# Shaping a minibinder against a Flavobacteriales TIR domain

The target is a TIR domain-containing protein from Flavobacteriales, and the sequence used here may be just one domain of it.

Target sequence: MSDYSKNIFVSYTTRNENVDKKTLEKIYKIFSKYGDVYIDLLHNDDLLHPQEKVIKKLEIADVLIVVNTKDIDKSEWVKFEIKKSKSRNIEIKYIDIDNILLENFDL

The binder is a helical miniprotein of 72 residues.

Starting binder sequence: DILSLYRELVSLYDRAKEGYESGKISEEKFQKIVKKYQEAEKYLGQRGGDFDEKSFEKRKKSLKELIEEALQ

The site on the target includes a loop running from Y12 to R15, a stretch from L47 to I55 that passes from loop into helix, and a helix bearing E76, W77, F80 and E81. All the structures and binding effects described here come from computation rather than measurement.

Each variant is built on the baseline, the best design so far, and compared with it. Mutations always refer to the binder.

## 1. What does Y6F + R47K + G49D do to the starting design?

Predicted binding is much weaker. In the starting design, Y6 in helix 1 rests against the target's Q51. The binder's loop residue R47 lies against target Y12, makes backbone hydrogen bonds with T13 and T14, and forms a salt bridge with E81. Nearby, the backbone of binder G49 bonds to target R15.

The variant has no reliable modelled placement, so its contacts cannot be read, and no single mutation can be blamed.

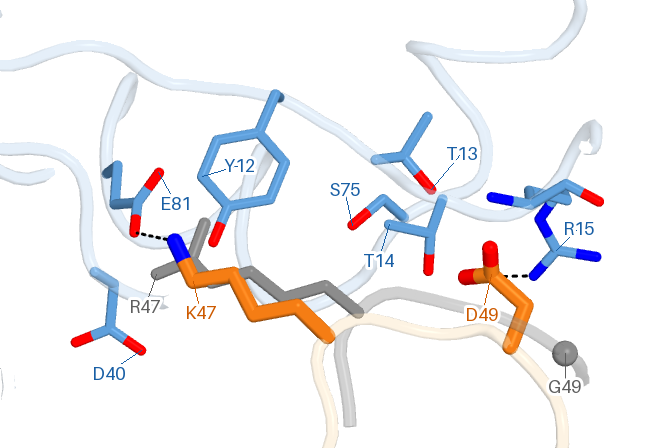
R47K and G49D near target Y12, T13, T14, R15 and E81, with old side chains in gray, new ones in orange and target residues in blue. Throughout, dashed lines are the polar contacts of just the one model drawn; the description keeps to bonds found in a majority of the models.

## 2. How does L3F + E41K + R47K fare?

This combination sharply reduces predicted binding. Binder L3, in helix 1, normally meets the target's hydrophobic I55 and F80, while E41, in helix 2, touches P50 and hydrogen-bonds to Q51. The variant enlarges the first, reverses the charge of the second, and cannot be positioned with confidence. Sharing R47K with the previous variant makes that mutation a suspect, though it is never tested alone.

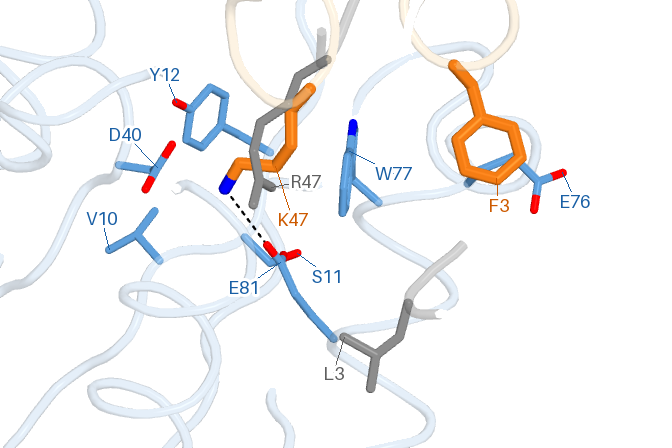
R47K and L3F, with target residues including Y12, D40, W77 and E81.

## 3. What happens with E41W alone?

Predicted binding drops steeply. Tryptophan replaces the flexible glutamate beside target P50 and Q51 with a large, rigid ring system, and no dependable complex emerges. A plausible reading is that helix 2 runs too close to the target here to accommodate that bulk. The starting design remains the baseline.

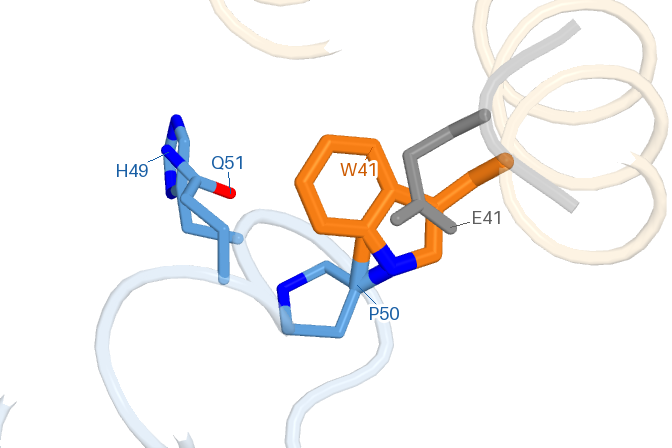
E41W beside target H49, P50 and Q51.

## 4. Does L44I make a difference?

Yes, predicted binding is improved, and L44I is carried forward. Position 44, in helix 2, hydrogen-bonds through its backbone to target W77 with either residue. The differences appear elsewhere: binder Y6 gains a hydrogen bond to the backbone of target Q51 and a contact with W77. Meanwhile, binder Y13 loses touch with target H49, and binder Q38 loses its bond to the backbone of target L47.

Isoleucine is as hydrophobic as leucine but branches closer to the backbone. That shape may adjust how the helices sit, bringing Y6 into closer engagement.

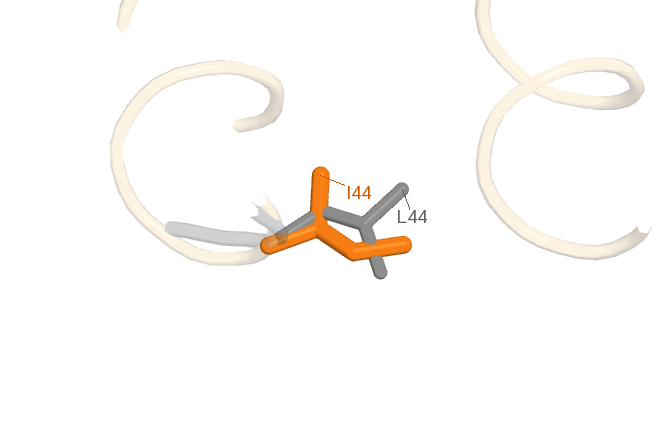
L44I, with no target residue near enough to be drawn.

## 5. What is the effect of Y37F?

Predicted binding is reduced. Binder Y37, in helix 2, leans on target L48 and hydrogen-bonds to its backbone. Phenylalanine keeps the L48 contact and also touches H49, but it has no hydroxyl to make that bond. Binder Y6 loses its new Q51 bond and W77 contact too. The hydroxyl probably helps fix the binder against this target loop in a way the ring alone cannot.

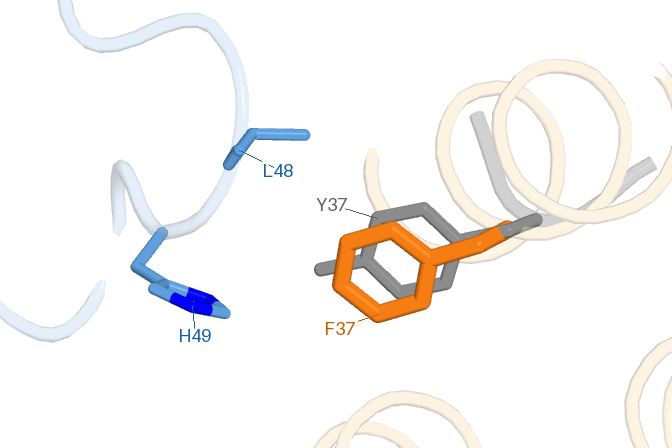
Y37F next to target L48 and H49.

## 6. How does helix 1 respond to I2W?

The mutation leaves predicted binding far weaker. Binder I2 sits against target E76 and W77. Tryptophan keeps those neighbours and reaches F80, while binder Y13 and Y37 pick up contacts with target H49. However, Y6 loses its hold on target H49, W77 and the Q51 backbone. The large ring may lever helix 1 out of position, so that added contact at its tip comes at a cost one turn along.

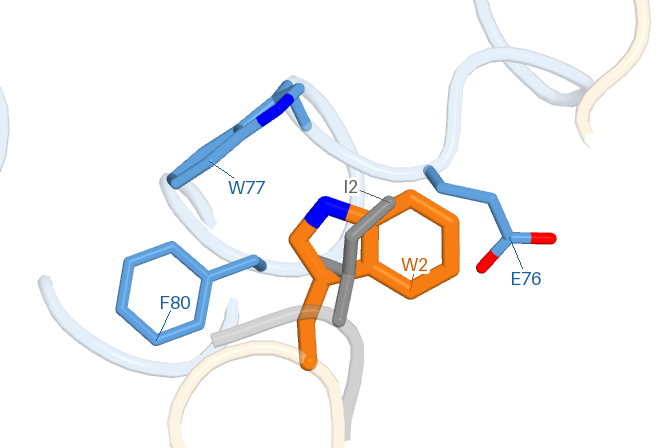
I2W alongside target E76, W77 and F80.

## 7. What comes of E41S?

Predicted binding is stronger, and E41S joins L44I in the baseline. Serine gives up the glutamate's hydrogen bond to target Q51 and only grazes L48 and P50. In exchange, binder Y13 regains target H49, and Y37 both touches H49 and hydrogen-bonds to it.

Together with the tryptophan result, this suggests that position 41 benefits from being small. A short side chain may let the neighbouring tyrosines settle against the target loop.

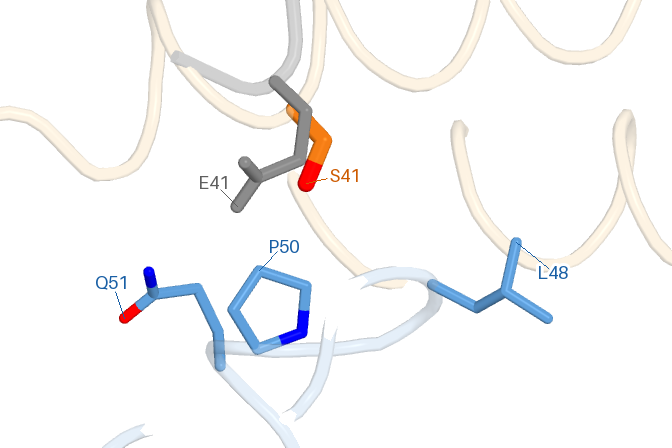
E41S near target L48, P50 and Q51.

## 8. What does F51M change?

It reduces predicted binding. F51, in the binder's loop, rests against target E76, whereas methionine finds no lasting partner. Binder Y6 also loses its bond to the backbone of target Q51. Both side chains are hydrophobic, so the flat, rigid shape of the ring is probably what suits this spot.

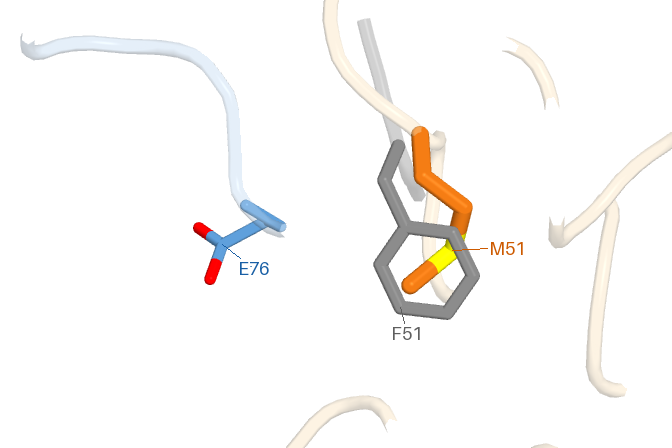
F51M with target E76.

## 9. Does K60M matter?

Predicted binding is essentially unchanged, so the baseline stays as it is. Position 60 lies in helix 3, and neither lysine nor methionine makes a persistent contact with the target. Removing a charge away from the interface appears to have little effect on its own.

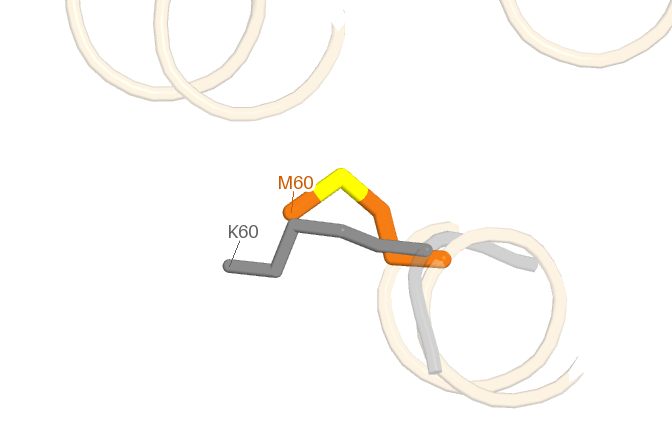
K60M, with no target residue within drawing range.

## 10. What follows from R47M?

Predicted binding is greatly reduced, and the binder's placement becomes uncertain. In the baseline, R47 lies against target Y12 and bonds to its backbone, uses its own backbone to bond to T13, and pairs with E81.

Methionine offers a long chain but lacks arginine's charged, hydrogen-bonding tip. This single mutation shows that R47 matters in the model, probably because it links the target's loop to the helix carrying E81. If the earlier R47K variants suffer for the same reason, charge alone is not enough.

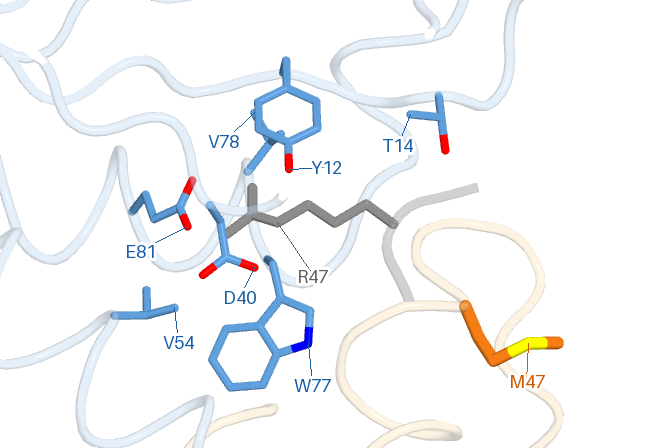
R47M, with the variant laid onto the earlier design's pose, among target residues including Y12, T14, W77 and E81.

## 11. Where does I2V + Y6F + D50P lead?

It leads to much weaker predicted binding. Binder V2 still meets target E76 and W77 and adds F80. F6 stays beside Q51 and E52 but loses H49, W77 and the hydrogen bond to the Q51 backbone. In the binder's loop, proline removes the salt bridge from D50 to target R15.

Binder R7 also loses its salt bridge with target E52, while R47 gains one with D40. The missing tyrosine hydroxyl and a stiffer loop are both plausible causes, and this variant cannot separate them.

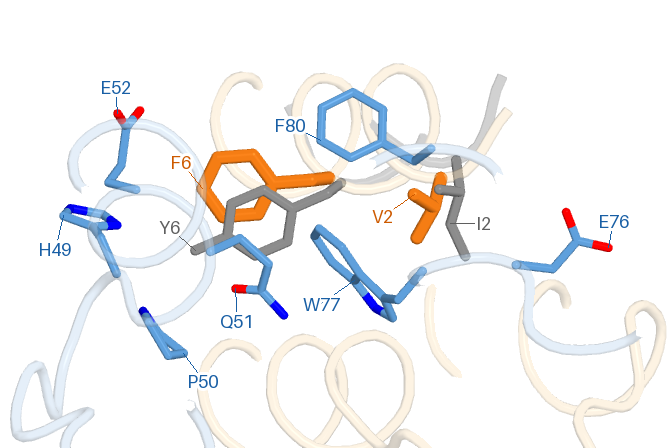
Y6F and I2V, with target residues including H49, Q51, E52, E76, W77 and F80.

## 12. How does the loop take G49N?

Predicted binding stays about level, and the mutation is not kept. The backbone hydrogen bond from binder G49 to target R15 disappears, and asparagine makes no regular contact in its place, although binder S41 settles against target P50. That bond seems dispensable, at least in this setting.

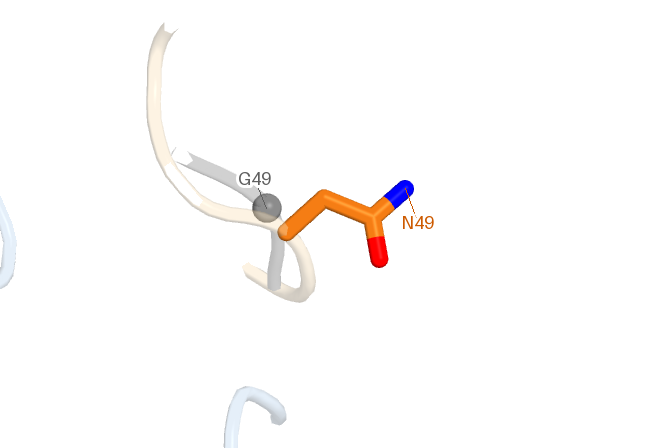
G49N, with no target residue close enough to show.

## 13. What is the result of L3V?

There is no appreciable change in predicted binding, so L3 stays. Valine maintains the hydrophobic contacts with target I55 and F80 and adds W77, suggesting that this patch accepts a shorter aliphatic side chain. Binder Y6 loses target H49 and its Q51 backbone bond, which cautions against explaining earlier outcomes by that bond alone.

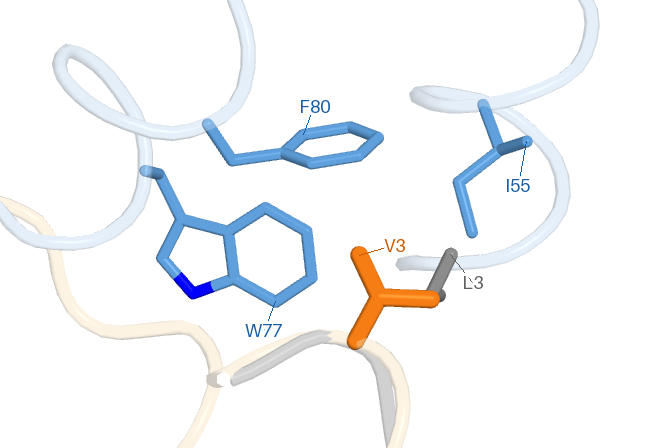
L3V against target I55, W77 and F80.

## 14. What does G48K + E57N + K60M bring?

Predicted binding is improved, and all three mutations enter the baseline. The contacts do not explain why. In the binder's loop, G48's backbone bond to target T14 gives way to a lysine that merely brushes T13, T14 and R15, and the salt bridge from binder D50 to target R15 is lost. Positions 57 and 60, in helix 3, stay clear of the target.

K60M was neutral alone, which points toward G48K, E57N or the combination without isolating any of them.

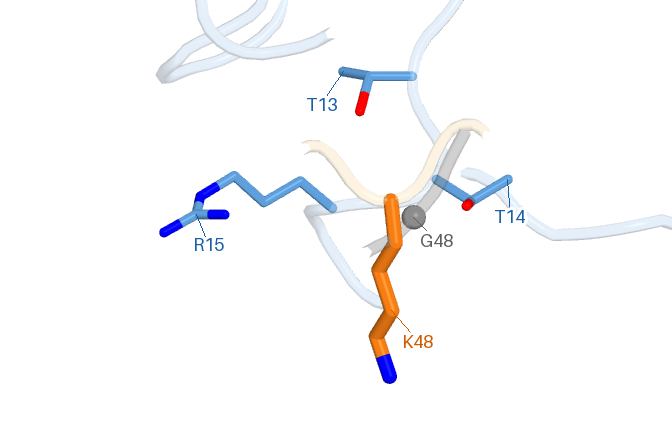
G48K near target T13, T14 and R15.

## 15. How does I44F + R47S + F51L compare?

Predicted binding falls far below the baseline, with no trustworthy bound arrangement. The variant puts a bulky ring where the binder's backbone bonds to target W77, removes the arginine that reaches Y12, W77 and E81, and takes away the ring beside E76. Earlier single mutations make the changes at 47 and 51 likely contributors, but the effect of I44F is unresolved.

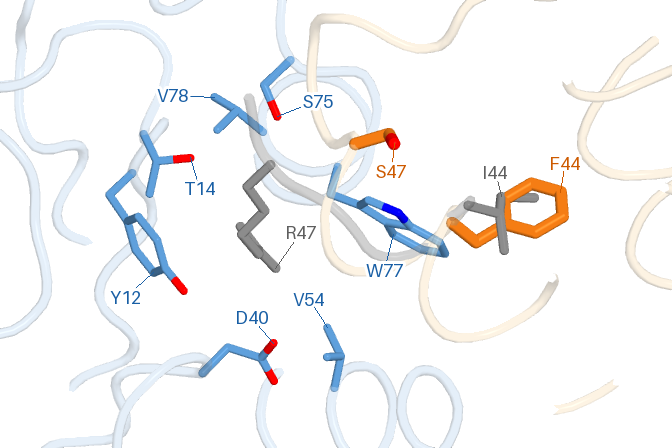
R47S and I44F, with the variant laid onto the earlier design's pose, near target residues including Y12, T14, D40 and W77.

## 16. What happens with Y43F + K48G + M60K?

Predicted binding is weaker. Restoring glycine brings back the backbone bond to target T14, and binder D50 pairs with target R15 again, while binder Y6 loses W77. Neither position 43, in helix 2, nor position 60 holds a contact with the target before or after.

The result fits a benefit from K48, but Y43F could also be responsible. Recovering hydrogen bonds and salt bridges does not guarantee a better prediction.

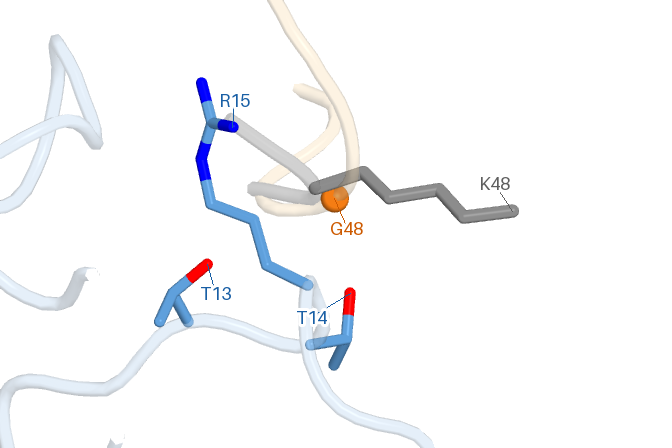
K48G beside target T13, T14 and R15.

## 17. What does I44T do by itself?

It causes a large reduction in predicted binding, leaving the binder without a well-defined position. Threonine branches like isoleucine and has the same backbone atoms available for the bond to target W77, but it is smaller and polar. Since leucine is tolerated and isoleucine does better, the position seems to need hydrophobic bulk first, with branching as a refinement.

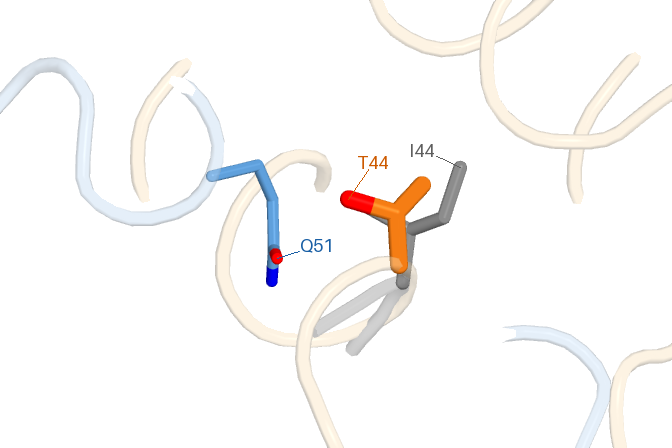
I44T with target Q51.

## 18. How does Y6F + I44T + G49A turn out?

Predicted binding is much reduced, and the modelled complex is too uncertain to interpret. The mutations affect the binder tyrosine that engages target H49, Q51 and W77, the isoleucine whose backbone bonds to W77, and the glycine that bonds to R15. I44T alone produces a comparable loss, so little can be learned about the other two.

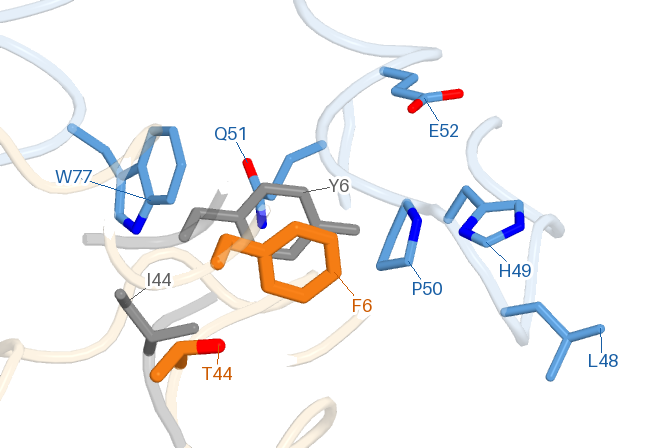
Y6F and I44T, with target residues including H49, P50, Q51 and W77.

## What does this target want from a binder?

The best design is variant 14, which carries E41S + L44I + G48K + E57N + K60M. Its predicted binding is far stronger than that of the starting design, and its interface is modelled with confidence.

Final binder sequence: DILSLYRELVSLYDRAKEGYESGKISEEKFQKIVKKYQEASKYIGQRKGDFDEKSFNKRMKSLKELIEEALQ

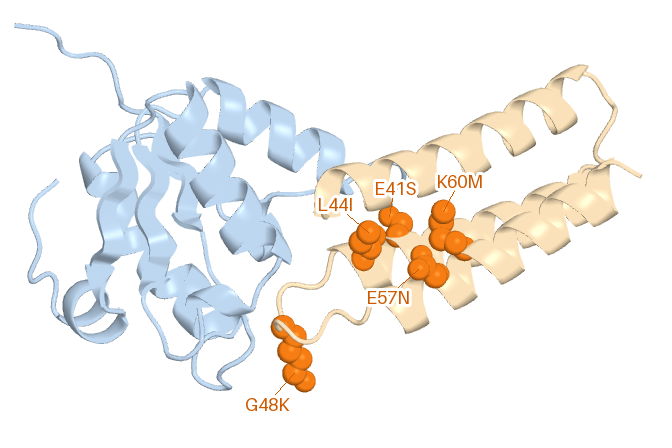
The whole final complex, with the target in pale blue, the binder in pale orange and the side chains that differ from the start as orange spheres.

In helix 1, the predictions favor modest aliphatic side chains: isoleucine at 2 against target E76, W77 and F80, and leucine or valine at 3 against I55 and F80. Binder Y6 engages target H49, Q51 and W77, and R7 pairs with E52. Every variant containing Y6F does poorly, though always alongside other mutations.

Around target L48 and H49, the modelled interface uses binder Y13 and Y37, with the Y37 hydroxyl worth keeping. Helix 2 does best with a small serine at 41 and a hydrophobic isoleucine at 44. In the binder's loop, the predictions favor arginine at 47, reaching target Y12 and E81, and phenylalanine at 51 against E76. Position 49 tolerates asparagine, while K48, N57 and M60 are supported only as a group.

The predictions argue against tryptophan at 2 or 41, phenylalanine at 37, threonine at 44, and methionine at 47 or 51.